Designing a minibinder against a Peptidase C39 domain-containing protein

The target is a Peptidase C39 domain-containing protein from unclassified Queuovirinae.

Target sequence: MTIKLQHQPDQITCVSACAAMLMDRPVEAVVDEFHDDFYNYFIELDSYLAKHGVKLERTLNRQFLEHGAVYVLLVPSLNSHAHFHQVLADTRGAEVKIYDPARKGTQRYVGPCQAVEPGETEIISWVIDYKVVKAPAIGVE

Starting binder: NAHVEATIAEAKSIIARPPGNKRESLALLLIQVLVDTTKDPAEKQRAKEVLAELEAILEEDMQ

Here is the predicted structure of the unmutated complex.
């Protein structure tokens, strides 16, 4: 099953949008349910997703995207100098595919080895926040 | 290089904060960007050494 791209509704909700894509739930519902608690440090992404049947794993491998997995990545923001951004990387296909929830009409990341079109930037630098261990809605286990 | 040293200092300052807001990943990302974008071999190597130092700190945090 493929990931269905969703877009963060404002500048500070990329984590909610990544969660929404992993659950295949509307991003607006996830923002309403999760964002304030996350932003005020009451809950982390992995704890929230665990309540919804998605399992994330922190890993010592912070850099290498292995084939056959889905990762949650932290990347430099293309749309704000002062903020970091979160995207998903899917390595289950022939090429690494980046699902960047950047707001519609703004700059977004695409995977390495892709032709770059206007508004797109090839991903170069990242840190792996999590490996996705279980996400039924996107076909992981 | 002043930019390289300032970036290293910022990453170390971030990792010294209390845990609970992805500070470790933020610190690592700053140094990873430095490794990827720095052209001078000596400065790139210093950034790589700092990255390894931060990864060791994070390994302890995961145990």

All structures and outcomes here are computed predictions, untested by experiment.

Trial 1. What happens when the swap E24D shortens an acidic side chain in helix 2 of the starting binder?

Result: Computed binding goes up sharply. E24 has no lasting contact with the target, whereas D24 forms a salt bridge with target R58, perhaps because the shorter chain places its charge better. Binder loop residues R17 and P18 also gain contact with target Y41. This variant becomes the running best.

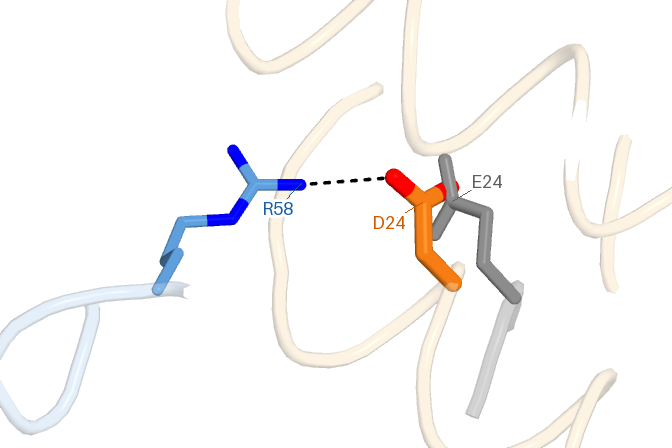
E24D is shown beside target R58, with the old side chain gray, the new one orange and target residues blue. In every panel, a dashed line is a polar contact in that particular model; the text goes by what most predictions agree on, which may be fewer bonds.

Trial 2. What does the same shortening do in binder helix 3, as E55D?

Result: The modelled interaction gets weaker. E55 only grazes target R62, and D55 has no regular partner at all, while binder P18 loses its packing against target Y41. The longer reach of glutamate may be useful near the arginine, and E55 stays.

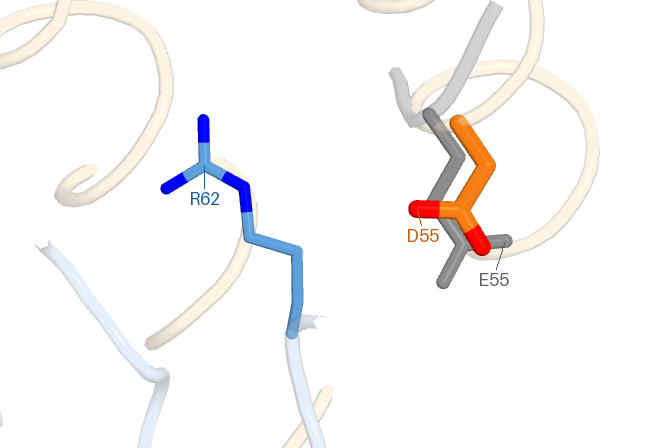
E55D is shown with target R62.

Trial 3. Does it matter where a side chain branches, as with L58I in binder helix 3?

Result: Computed binding is about the same. L58 rests against target R62, a contact that I58 does not maintain. Binder R17 and P18 also stop packing against target Y41, as does binder V33 against target P76. These contacts appear dispensable here, and the swap is not carried forward.

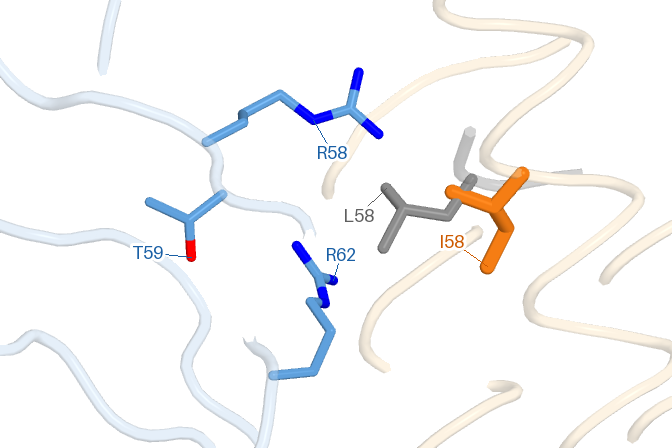
L58I is shown with target R58, T59 and R62.

Trial 4. What follows from reversing a charge in binder helix 2 with K22E?

Result: The variant is far less likely to bind, by the model. K22 lies against target F38 and Y41, donates hydrogen bonds to the backbone of target F38 and Y39, and bonds through its own backbone to target E44. With E22, the binder cannot be placed reliably. A likely reason is that glutamate cannot donate those side-chain bonds and brings negative charge close to target E44. K22 stays.

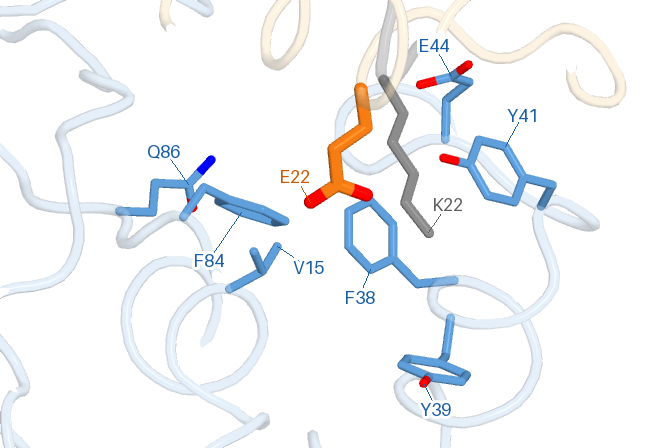
K22E is laid onto the earlier design's pose, among target V15, F38, Y39, Y41, E44, F84 and Q86.

Trial 5. How does the binder respond to G20S in its loop together with N21S and Q32Y in helix 2?

Result: Computed binding goes down steeply. In the running best, G20 brushes target E44, N21 makes hydrogen bonds with target E44, R58, D129 and Y130, and Q32 bonds to target Q63. The variant has no trustworthy pose. Serine may be too short for the asparagine's network, or tyrosine too bulky to replace glutamine, but the effects cannot be separated. The set is dropped.

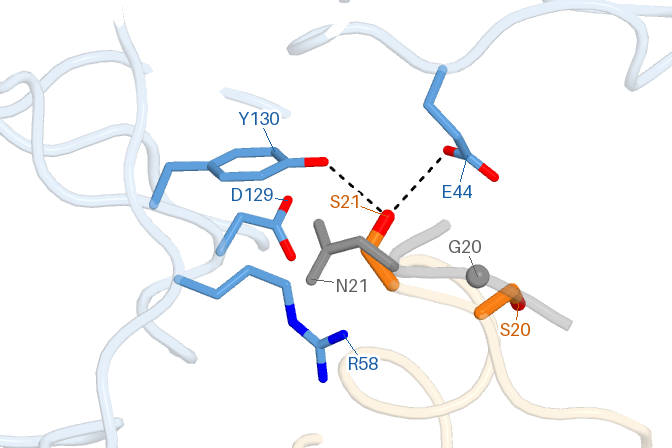
N21S and G20S are shown with target E44, R58, D129 and Y130.

Trial 6. What if L26Q puts a polar side chain in place of a hydrophobic one in binder helix 2?

Result: The swap is computed to be favorable. Both leucine and glutamine lie against target L74 and F84, so the contacts do not explain the gain. Possibly a chain without leucine's fork settles more easily on this surface. Q26 joins D24 in the running best.

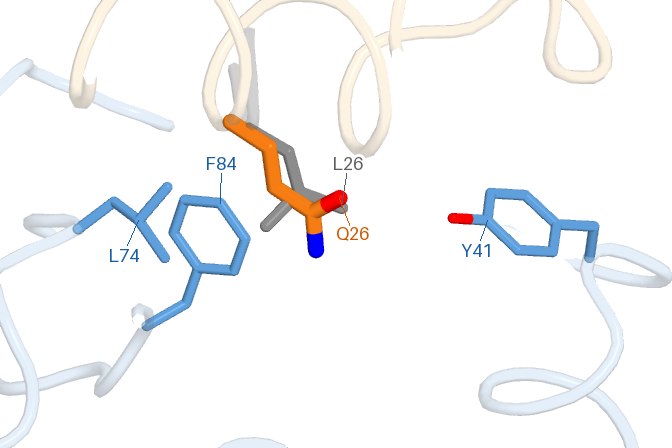
L26Q is shown with target Y41, L74 and F84.

Trial 7. What comes of E10S, which puts a small neutral residue in binder helix 1?

Result: The modelled interaction gets much weaker. E10 forms a hydrogen bond with target H83, and with S10 the binder's placement becomes uncertain. Serine can form hydrogen bonds too, but it probably lacks the reach or charge to hold this histidine. E10 is retained.

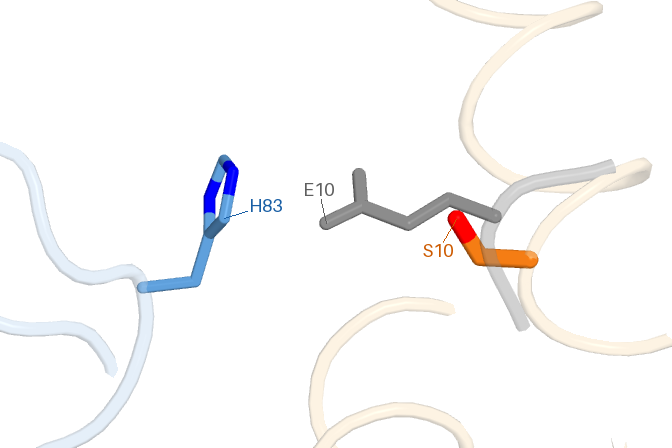
E10S is laid onto the earlier design's pose, beside target H83.

Trial 8. How does R17M, which removes a positive charge from the binder's loop, fare?

Result: Computed binding holds roughly level. R17 both leans on target Y41 and forms a hydrogen bond with it. M17 keeps only the packing, and binder P18 loses its contact with that ring. The hydrogen bond thus seems unnecessary, and the running best is unchanged.

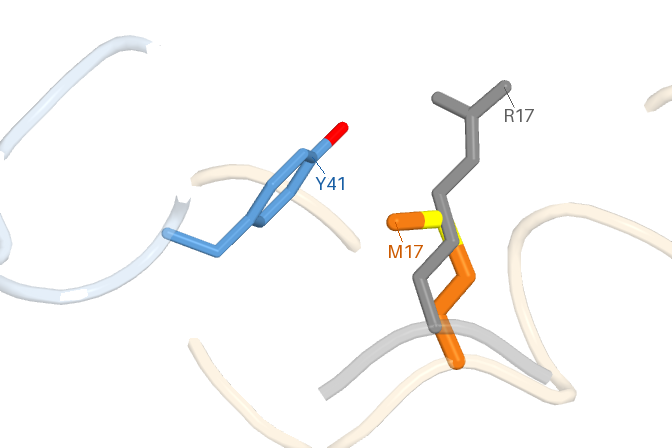
R17M is shown with target Y41.

Trial 9. What does Q26M do by making binder position 26 hydrophobic again?

Result: The variant is about as likely to bind, by the model. Methionine covers target L74 and F84 just as glutamine does. Since it matches glutamine, which outperforms leucine, a long flexible shape may matter more here than polarity. Q26 remains.

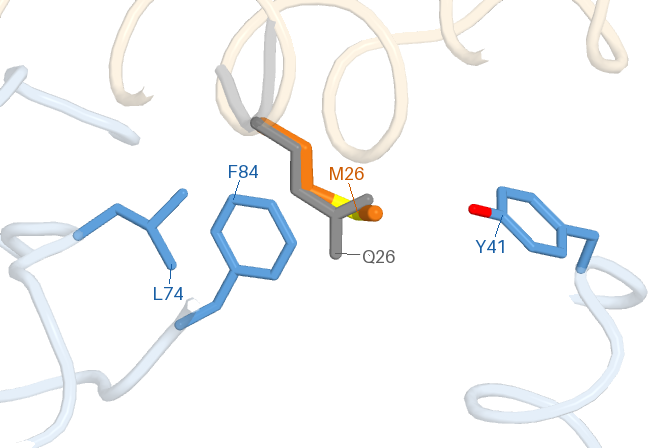
Q26M is shown with target Y41, L74 and F84.

Trial 10. What happens when P19Y trades a proline in the binder's loop for an aromatic residue?

Result: The swap is computed to be unfavorable. P19 makes only glancing contact with target E44. Y19 gains a hydrogen bond to target R58, but binder V33 comes away from target P76. Proline's rigidity may help shape the loop, which could be worth more than the new bond. P19 is kept.

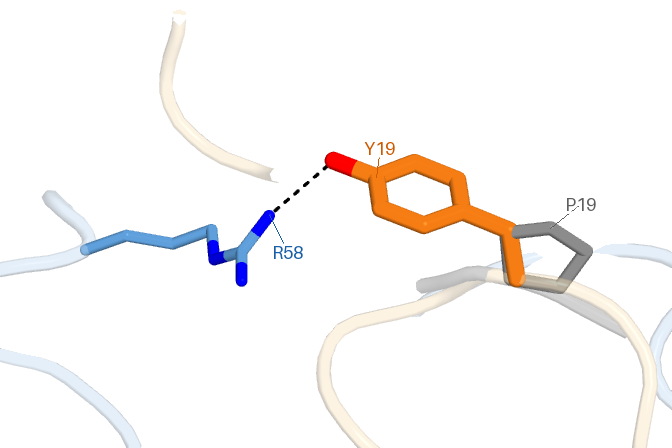
P19Y is shown with target R58.

Trial 11. What is the effect of E59F, an aromatic ring in place of an acid in binder helix 3?

Result: The modelled interaction is essentially unchanged. Either residue sits against target L60. Phenylalanine is a natural partner for leucine, but the carbon stretch of glutamate apparently serves as well. The running best keeps E59.

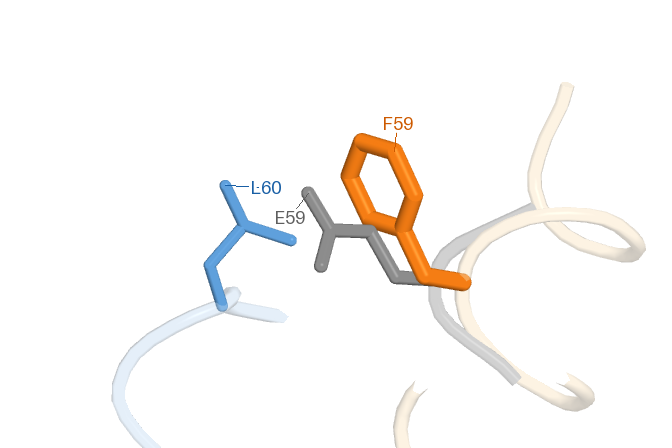
E59F is shown with target L60.

Trial 12. What do R17M and G20S in the binder's loop do when combined with L58V in helix 3?

Result: Computed binding goes up. M17 keeps the packing against target Y41 without arginine's hydrogen bond. S20 skims target Y41 as well as E44, which G20 already brushes. V58 lightly meets target R62, whereas L58 by now has no settled contact. Binder P18 loses its packing with target Y41, and binder N21 a hydrogen bond to target D129.

These shifts do not account for the gain, and no single swap can take the credit, R17M having been neutral alone. G20S is tolerated here, which points suspicion in trial 5 toward N21S or Q32Y. All three swaps enter the running best.

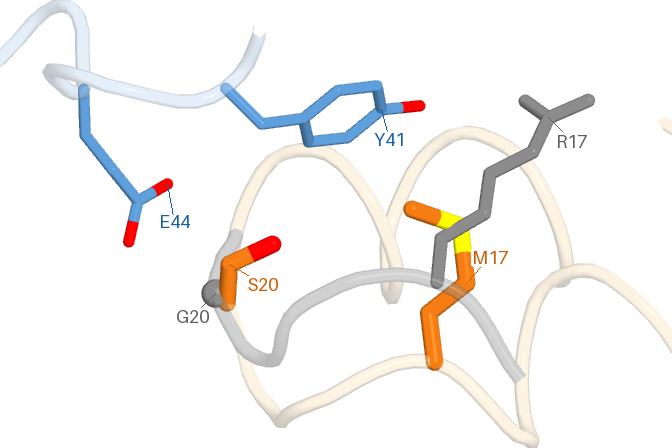
R17M and G20S are shown with target Y41 and E44.

Trial 13. How does K22R, one positive residue for another in binder helix 2, compare?

Result: Computed binding stays about where it is. R22 keeps the packing against target F38 and Y41 and the bond to the F38 backbone, loses the bond to target Y39, and forms a salt bridge with target E44. The binder's backbone bonds to E44 disappear, as do the contacts of binder M17 and Q26 with target Y41. Gains and losses may cancel. Taken with K22E, this suggests that the site favors a positive hydrogen-bond donor. K22 stays.

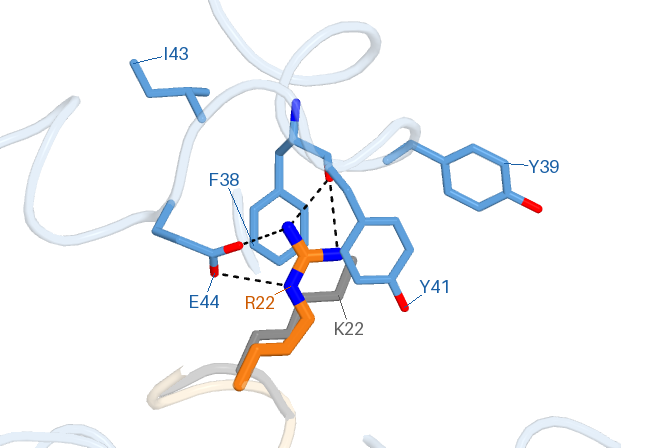
K22R is shown with target F38, Y39, Y41, I43 and E44.

Trial 14. What if binder helix 2 takes K22I, D24L and L29A at once?

Result: The combination is computed to be strongly unfavorable, and no dependable pose emerges. In the running best, L29 nestles among target L74, V75, P76, F84, W126 and V127, a hydrophobic patch that alanine would probably leave underfilled. Isoleucine cannot supply the bonds from K22 to the backbone of target F38 and Y39. D24 now only grazes target R62, without its earlier salt bridge. Any of the swaps could contribute, and none is kept.

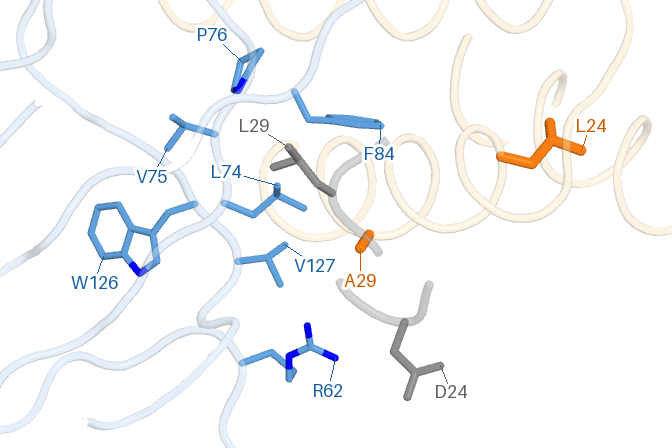
L29A and D24L are shown with target R62, L74, V75, P76, F84, W126 and V127.

Trial 15. Does adding one carbon with V58I in binder helix 3 make a difference?

Result: The modelled interaction is much the same. Valine and isoleucine both make only faint contact with target R62, and binder M62 loses its packing against target T59. The extra carbon seems to find nothing to hold, and V58 remains.

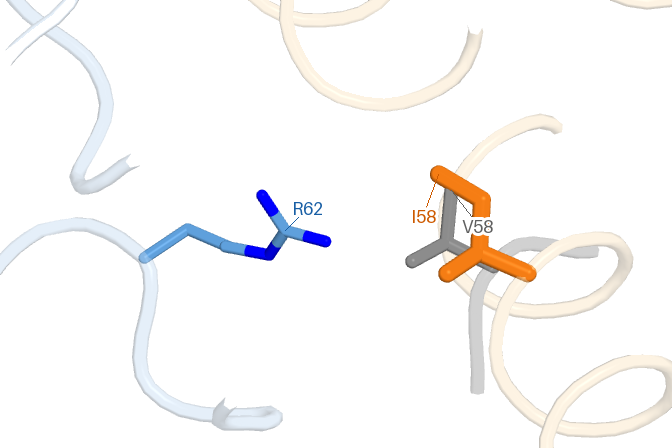
V58I is shown with target R62.

Trial 16. What happens when M62D places an acid near the end of binder helix 3?

Result: The variant is about equally likely to bind, by the model. M62 lies along target R58, T59 and L60, while D62 instead forms salt bridges with target R58 and R62. Charge pairing appears to make up for the lost packing without exceeding it. M62 stays.

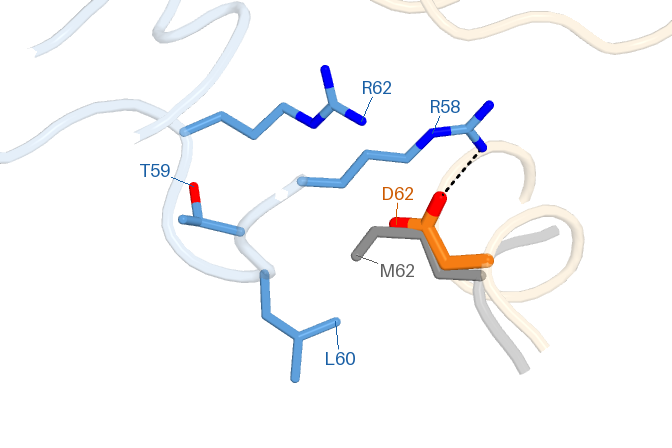
M62D is shown with target R58, T59, L60 and R62.

The best design overall comes from trial 12 and carries R17M, G20S, E24D, L26Q and L58V. By the model, it is far more likely to bind than the start, and its interface is predicted with confidence.

Final binder: NAHVEATIAEAKSIIAMPPSNKRDSQALLLIQVLVDTTKDPAEKQRAKEVLAELEAIVEEDMQ

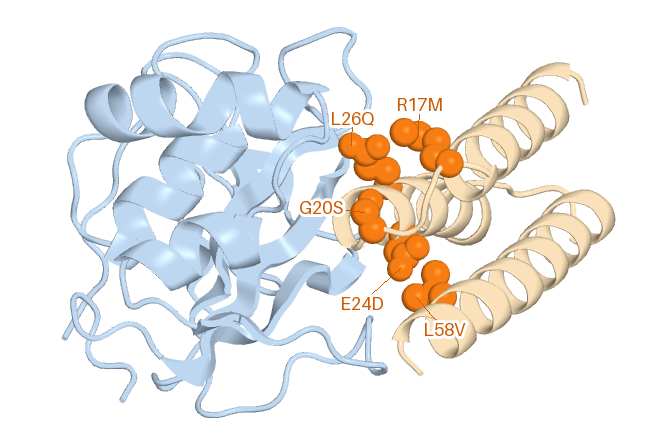
The whole final complex is shown with the target pale blue, the binder pale orange and the side chains that differ from the start as orange spheres.

What, then, does this target want from a binder? The predictions favor an interface carried by helix 2. Binder L29 fills the hydrophobic patch around target L74, F84 and W126, flanked by binder L28, L30 and V33, and position 26 does better with glutamine or methionine than with leucine. Around this core, binder N21, S25, Q32 and D36 make hydrogen bonds with target residues including R62, Q63, S125, D129 and Y130. Of these binder positions only 26 is varied alone, so the roles of the others are inferred from contacts and combined swaps.

The predictions also favor a long, positive side chain at binder position 22, beside target F38 and E44, and glutamate at 10 to reach target H83. They prefer aspartate to glutamate at binder position 24, and the reverse at 55. Binder positions 17, 58, 59 and 62 accept the alternatives tried. The changes to avoid, by the model, are an acid at 22, serine at 10, tyrosine in place of P19, and the combinations that disturb N21 with Q32 or K22 with L29.